A minibinder against a chlamydial thioredoxin

A tryptophan sits on a loop just ahead of the two active-site cysteines of thioredoxin, a small protein that reduces disulfide bonds. This tryptophan and its surroundings, in a thioredoxin from Chlamydiia, formed the site for a 74-residue minibinder. All structures and effects on binding described here were computed from predicted complexes, and none was measured.

Target sequence: MAESELIEQLDDGNFASFINEGVVLVDFFAEWCGPCRMLGPILKQVAEEMQGKARIAQVDIDKAQEVTAKEEIASVPTLVLYKNGEEINRIVGLKDADALSRLISSAL

Starting binder sequence: GEEELESLSEEEFLRMQVRFMRQWARRQGLEELYKLSDEEWIELIREVGGPNLATFEADDPRKIIAAYRRRAAQ

The predicted pose of the binder on its target:
Amino acid sequence: MAESELIEQLDDGNFASFINEGVVLVDFFAEWCGPCRMLGPILKQVAEEMQGKARIAQVDIDKAQEVTAKEEIASVPTLVLYKNGEEINRIVGLKDADALSRLISSAL
Amino acid sequence: GEEELESLSEEEFLRMQVRFMRQWARRQGLEELYKLSDEEWIELIREVGGPNLATFEADDPRKIIAAYRRRAAQ
């Protein structure tokens, strides 16, 4: 099985159901965004550390336009932390794994 | 020195950003854009880019296209 299965790719069809339960960190990104691409390895590390505690997902803002608009995403990368379907925090810009792990842990 | 290290780091970010914008332009079929030189891409990115190169606005690709078309019309 591929390690990429730890990070779920969300779209307009599955976003709401995915974030509805538990602690979920969602990375809103775009393919043309260089800093967004640098976040990929960081998210993989965090997903491995948080396995069984929190889930990590990504949304491509150019593909998931309804979600992007509804969540009011104005810039990329934007990371939004959800707990049981409700946004509890958001951060904009590239962050390291320690910062993201601390953010997620605060919601556990 | 320190300035050279910061300039190289900023240039590395810009060239990486150029690579991803060029790949995006290629997928969109925007031949006039993806064939531009790195320097021309950097000028467009700097005209519309965010304050710290760590983020971009969701409509920055649209702004890049508009900036290019303005320059080409001159």

In the starting model, the binder's second helix lay across the target's Trp32. Binder Phe20, Met21 and Trp24 touched this residue, as did Phe56 and Pro61 from later in the chain. Binder Gln17 hydrogen bonded to the target backbone at Trp32 and Gly34, while Phe13 and Met16 covered target Met38. A binder loop made backbone hydrogen bonds from Phe56 to target Val76 and from Ala58 to target Ala74. Each variant below carried replacements in the binder and was compared with the current lead, initially this starting design.

(1) For T55V with A58L, the computation gave tighter binding. In the binder loop, Ala58 had offered only its backbone hydrogen bond to target Ala74. Leu58 kept that bond and reached target Ile61, Ile73, Ala74 and Ser75, a largely nonpolar patch suited to its side chain. Val55 settled against target Val92, which threonine had only grazed. Either replacement could have helped, and both were carried forward.

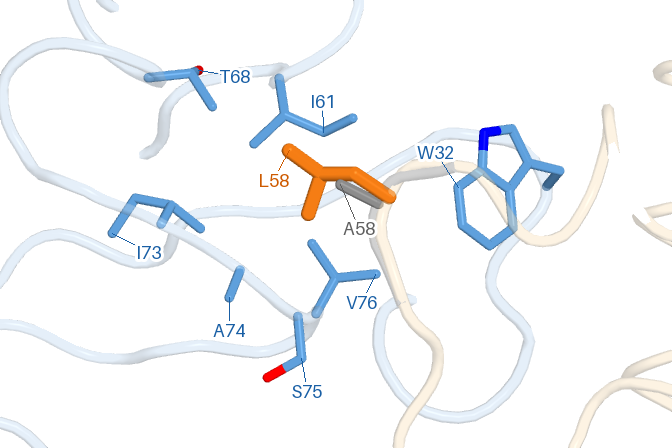
A58L near target Ile61, Ile73, Ala74 and Ser75, with the old side chain in gray, the new one in orange and target residues in blue. Throughout, dashed lines are the polar contacts of just the one model drawn; the text goes by what most predictions agree on, which may be fewer bonds.

(2) With Q17F and L58M, the predicted hold on the target loosened greatly. The variant could not be placed reliably, so its contacts were unknown. Phenylalanine cannot make the side-chain hydrogen bonds that Gln17 made to the target backbone, and its bulk may have been hard to accommodate there, although the pair alone did not establish the cause. The current lead was retained.

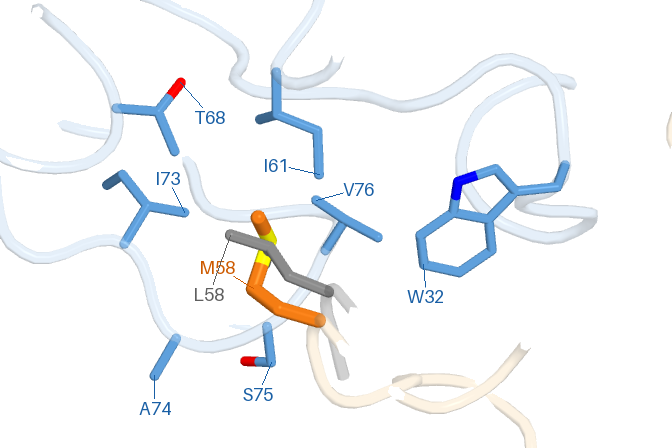
L58M near target Ile61, Thr68, Ile73 and Ala74.

(3) Checked in silico, E2P with F56Y looked like an improvement. Glu2, in the first helix, had made no lasting contact, whereas Pro2 rested against target Ile42 and Asp96. Tyr56 kept the contacts of phenylalanine with target Trp32 and Pro35 and the backbone bond to Val76. The visible gain lay at position 2, but the two contributions were not separated. This variant became the current lead.

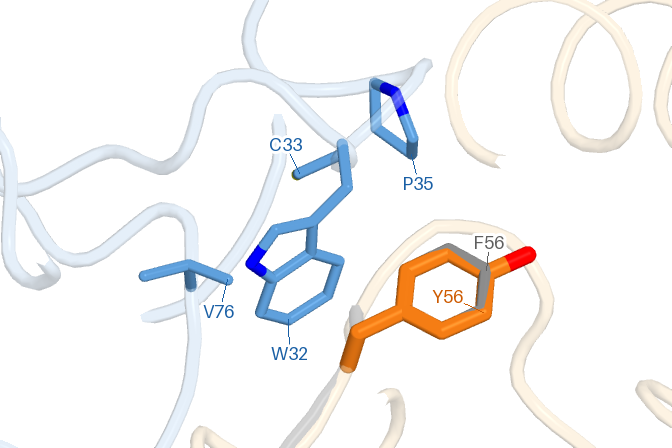
F56Y beside target Trp32, Cys33, Pro35 and Val76.

(4) Much weaker binding was computed for V55W with Y56I. The contacts did not explain this: Trp55 added target Ser75 to Val92, and Ile56 added Cys33 while keeping the contacts of tyrosine. A bulky indole may have strained the loop, or a branched aliphatic group may have fitted Trp32 and Pro35 less well than a flat ring. Neither replacement was kept.

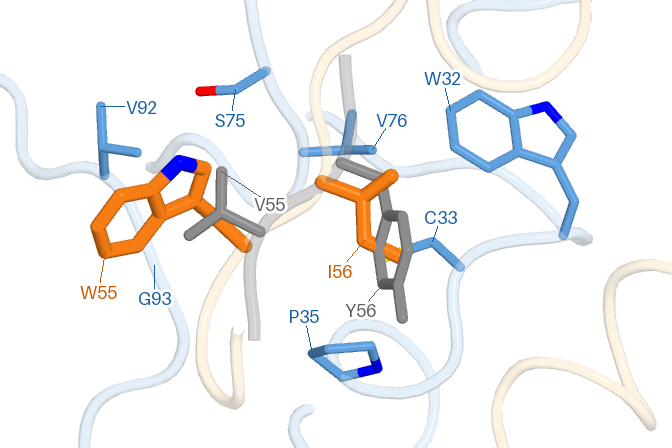
V55W and Y56I among target Trp32, Cys33, Pro35, Ser75 and Val92.

(5) With M21F and L58I, the modelled hold loosened sharply, and no dependable binding geometry emerged. Met21 had lain against target Trp32, and Leu58 against the patch around Ile73. A rigid ring in place of flexible methionine, or branching next to the loop backbone, could each have spoiled the fit. The current lead stood.

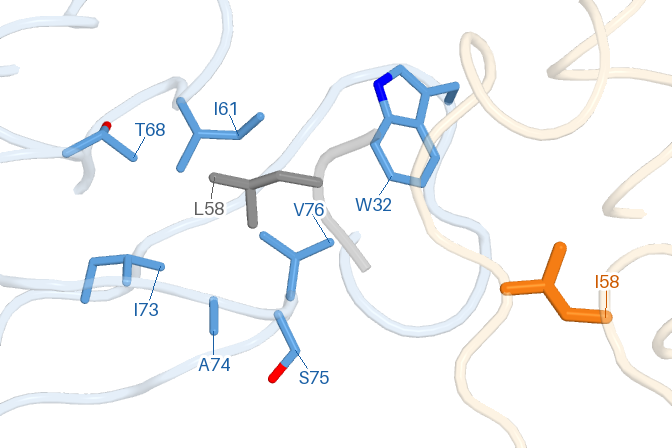
L58I near target Ile61, Ile73, Ala74 and Ser75, with the variant laid onto the earlier design's pose.

(6) In silico, A54L with P61S appeared to be a step down. Ala54 in the loop had sat against target Pro35, but the larger leucine only brushed that area. Ser61, in the fifth helix, still touched target Trp32 and added a hydrogen bond to it. Binder Asp60 also gained contact with Trp32, while Phe20 lost it. Removing the rigid proline may have disturbed the packing around the tryptophan. The variant was dropped.

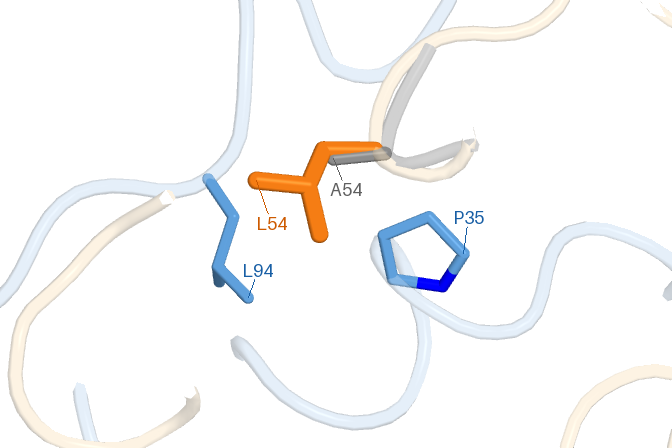
A54L near target Pro35 and Leu94.

(7) Binding was computed to be essentially unaltered by L5M with Q17N. Leu5, in the first helix, had touched target Met38 and Leu94, whereas methionine merely grazed Leu94. The shorter Asn17 lost the hydrogen bonds of glutamine, and binder Tyr56 gained contact with target Cys33. Those bonds thus seemed dispensable, suggesting that their loss alone did not explain variant 2. The current lead was unchanged.

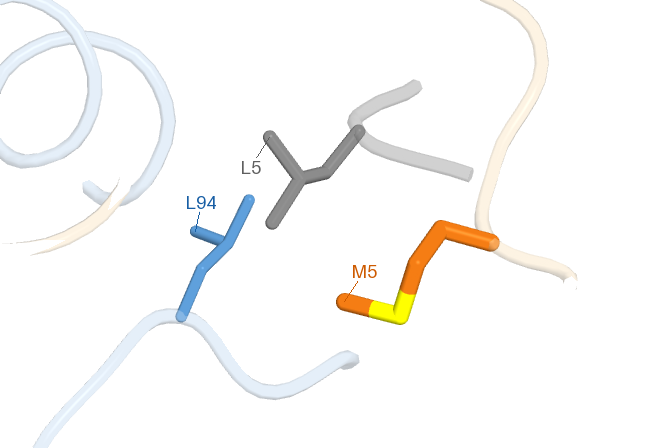
L5M near target Leu94, with the old binder laid onto the new pose.

(8) With P2E and L58P, the predicted hold weakened greatly. Glu2 gave up the contacts with target Ile42 and Asp96, and the binder shifted, bringing Pro58 against target Trp32, Cys33 and Pro35. The backbone bond to Ala74 disappeared, plausibly because proline has no amide hydrogen and restricts the loop. Binder Met21 and Tyr56 left Trp32, and Val55 left Val92. New contacts, including a salt bridge from binder Arg62 to target Asp62, evidently did not compensate, and the variant was discarded.

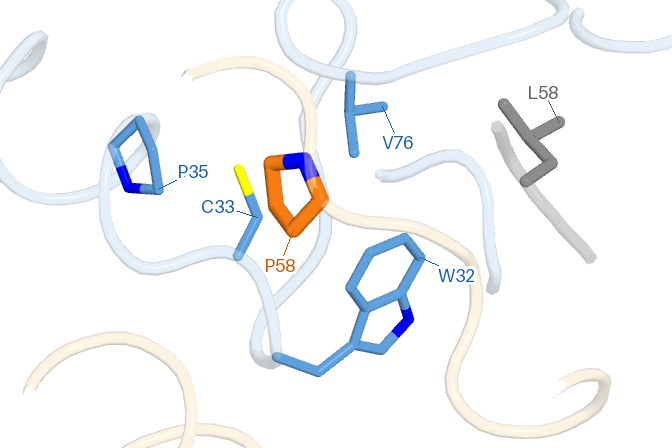
L58P near target Trp32, Cys33, Pro35 and Val76, with the old binder laid onto the new pose.

(9) Checked in silico, F20Y with D60F looked like a large improvement. Asp60, in the fifth helix, had lacked a stable partner, but Phe60 joined the side chains around target Trp32, whose broad indole suits an aromatic neighbour. Tyr20 kept Trp32 and Arg37 but lost Gly34, and binder Phe13 gained target Leu94. Fuller enclosure of the tryptophan was the likeliest explanation. Both replacements entered the current lead.

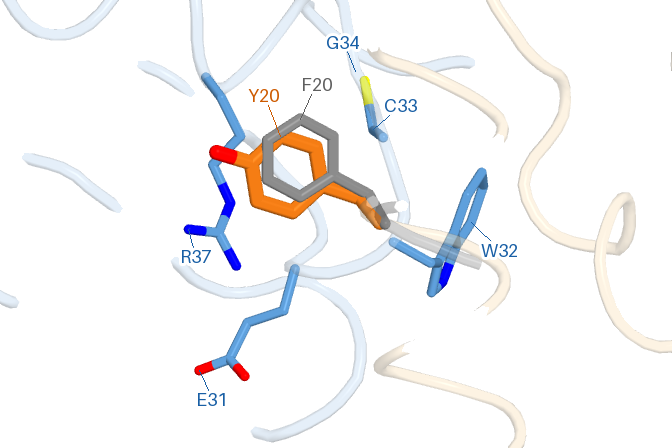
F20Y beside target Glu31, Trp32, Gly34 and Arg37.

(10) For L5F with A54I, computed binding stayed about the same. Phe5 added target Met38 and Ile42 to the Leu94 and Asp96 already touched by leucine. Ile54 reached target Leu94, which alanine only skimmed. Binder Met16 gained target Pro35, but Arg27 approached the like-charged target Arg37. The extra nonpolar contact brought no net benefit and was not adopted.

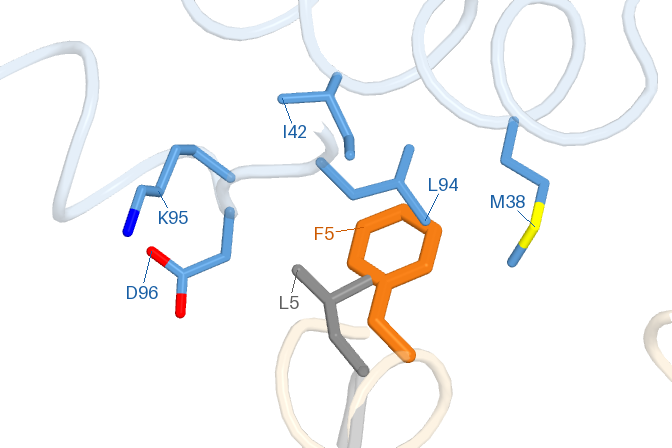
L5F among target Met38, Ile42, Leu94 and Asp96.

(11) With A54I and E57S, the modelled hold was practically unchanged. Ile54 again met target Leu94, and binder Gly1 formed a backbone hydrogen bond to target Asp96. Position 57 in the loop only skirted target Trp32, Ala74 and Ser75, whether as glutamate or serine, so its side chain probably mattered little. The current lead remained.

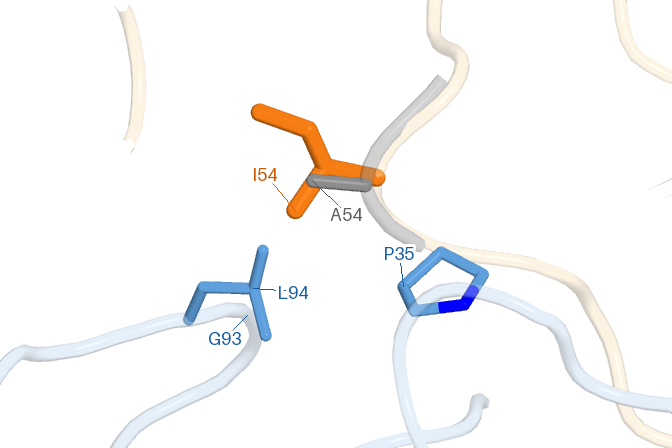
A54I near target Pro35, Gly93 and Leu94.

(12) In silico, L8M with F60Y looked like a setback. Met8, in a binder loop, made firmer contact with target Met38 than leucine had, while binder Phe13 lost that residue and Met16 gained Pro35. Tyr60 still lay against target Trp32. Either displacement of Phe13 or a polar hydroxyl near the tryptophan might have been responsible. Neither replacement was retained.

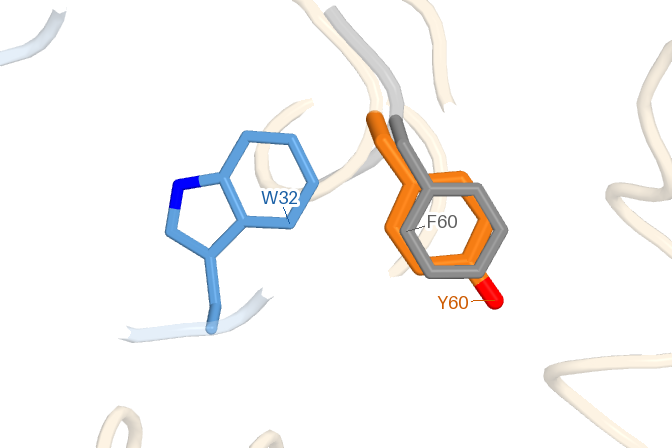
F60Y beside target Trp32.

(13) Roughly unaltered binding was computed for L5F with L58A. Phe5 added target Ile42. Ala58 gave up target Ile61, Ile73 and Ser75 but kept its contact and backbone bond with Ala74. Unless Phe5 masked a loss, the leucine side chain was not essential in this background, and the backbone bond may have mattered more. The current lead kept both leucines.

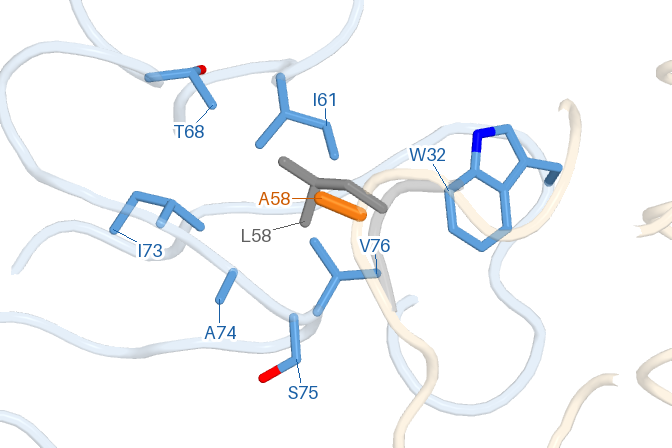
L58A near target Ile61, Ile73, Ala74 and Ser75.

(14) With F13L and V55S, the predicted hold barely moved. Leu13, in the second helix, kept target Met38 and traded Leu94 for Pro35, so a smaller hydrophobic group appeared adequate. Val55 made only glancing contacts in the current lead, as did its serine replacement. Binder Ala54 gained a backbone hydrogen bond to target Leu94. The variant was not carried forward.

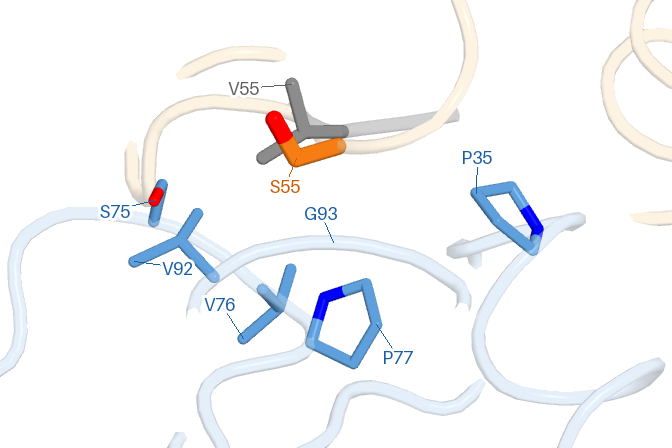
V55S near target Pro35, Val76, Pro77 and Val92.

(15) Checked in silico, Y20E with L58M looked about even. Glu20 kept target Trp32 and Arg37, added Cys33 and Gly34, and formed a salt bridge with Arg37 that may have offset the lost ring. Met58 exchanged target Ser75 for Thr68 and preserved the Ala74 bond, while binder Ala54 again bonded to Leu94. This tolerance of methionine pointed to Q17F as the likelier problem in variant 2. The current lead stood.

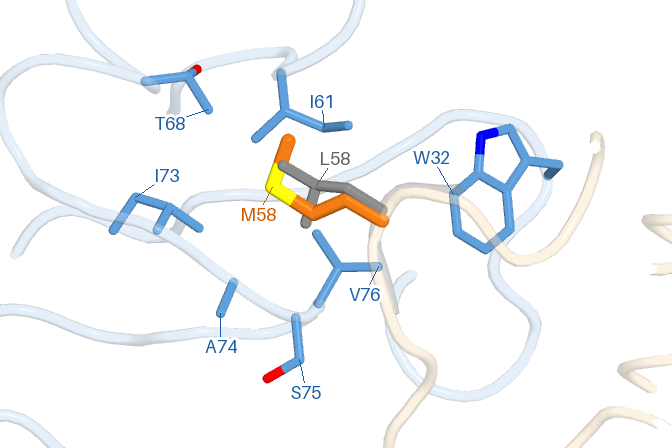
L58M near target Ile61, Thr68, Ile73 and Ala74.

(16) For L5F with P61L, computed binding was much weaker. Phe5 gained target Met38 and Ile42 but lost Leu94, and Leu61 still touched target Trp32. Binder Phe13 lost target Met38 and Leu58 lost target Ile61, while Met16 gained Pro35 and Arg27 neared Arg37. Since L5F had been tolerated twice, suspicion fell on the loss of Pro61, as in variant 6. Its ring may have fixed the local backbone. The variant was discarded.

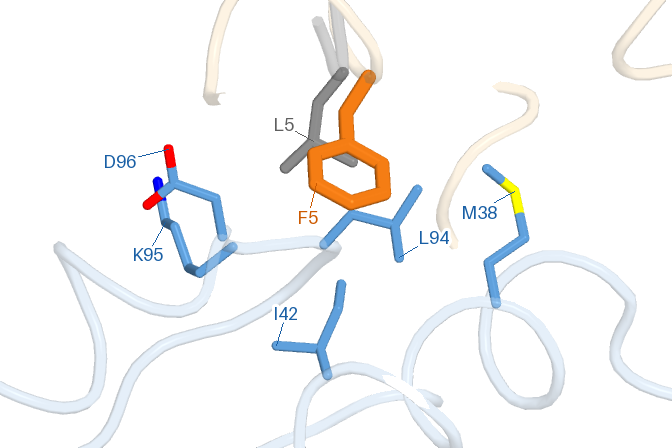
L5F among target Met38, Ile42, Leu94 and Asp96.

(17) With P2E and F13Y, the modelled hold was much as before. Glu2 made a backbone hydrogen bond to target Asp96, which proline had simply touched, but also brought like charges together. Tyr13 kept target Leu94 and lost Met38, and binder Arg27 again neared target Arg37. The result implicated L58P in variant 8, and suggested that losing the Met38 contact at position 13 was not enough to explain variants 12 and 16. Neither replacement was kept.

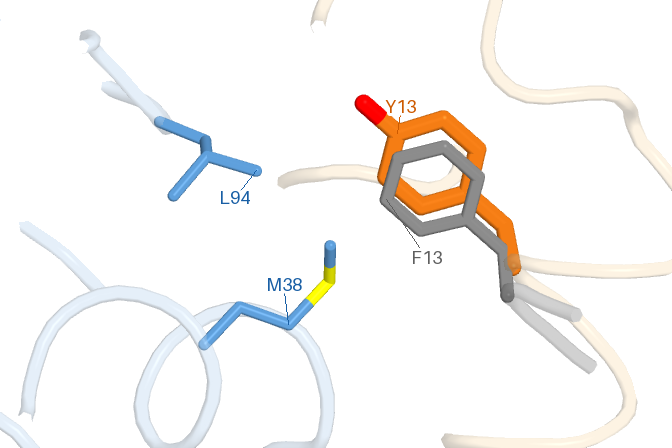
F13Y near target Met38 and Leu94.

(18) In silico, Y20F with R27M made little difference. Phe20 kept target Trp32 and Arg37 and regained Gly34. Met27, in the second helix, lost the salt bridge that arginine had made with target Glu31. Barring offsetting effects, neither that bridge nor the tyrosine hydroxyl contributed much, which favored D60F as the source of the gain in variant 9. The current lead was retained.

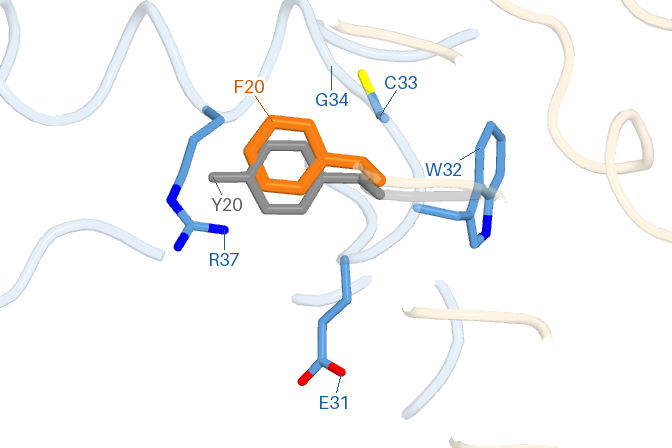
Y20F beside target Glu31, Trp32, Gly34 and Arg37.

The best design overall was variant 9, carrying E2P, F20Y, T55V, F56Y, A58L and D60F. Its interface was modelled with confidence, and its predicted binding was far better than that of the starting design.

Final binder sequence: GPEELESLSEEEFLRMQVRYMRQWARRQGLEELYKLSDEEWIELIREVGGPNLAVYELDFPRKIIAAYRRRAAQ

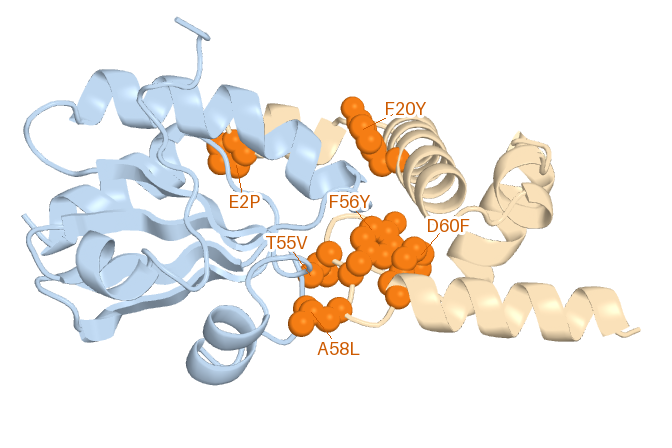
The final complex, with the target in pale blue, the binder in pale orange and side chains that differ from the start as orange spheres.

The predictions favored, above all, a binder that enclosed target Trp32, using Met21, Trp24, an aromatic residue at 56, Phe60 and Pro61. Position 20 accepted either an aromatic ring or a glutamate paired with target Arg37. They also favored a loop that bonded through its backbone at 56 and 58 to target Val76 and Ala74, with leucine, methionine or alanine at 58. Gln17 or the smaller asparagine suited the approach to target Gly34. Around target Met38 and Leu94, several largely nonpolar side chains served at binder positions 5 and 13, and extra bulk brought no clear gain.

Because replacements came in pairs, the cautions remained inferences. The predictions argued most clearly against replacing Pro61, placing proline at 58 or putting a bulky ring at 17. They also disfavored the pairs M21F with L58I, V55W with Y56I, and L8M with F60Y. Added contacts alone were a poor guide, and the favored design kept the backbone pairing intact while packing nonpolar side chains around the tryptophan.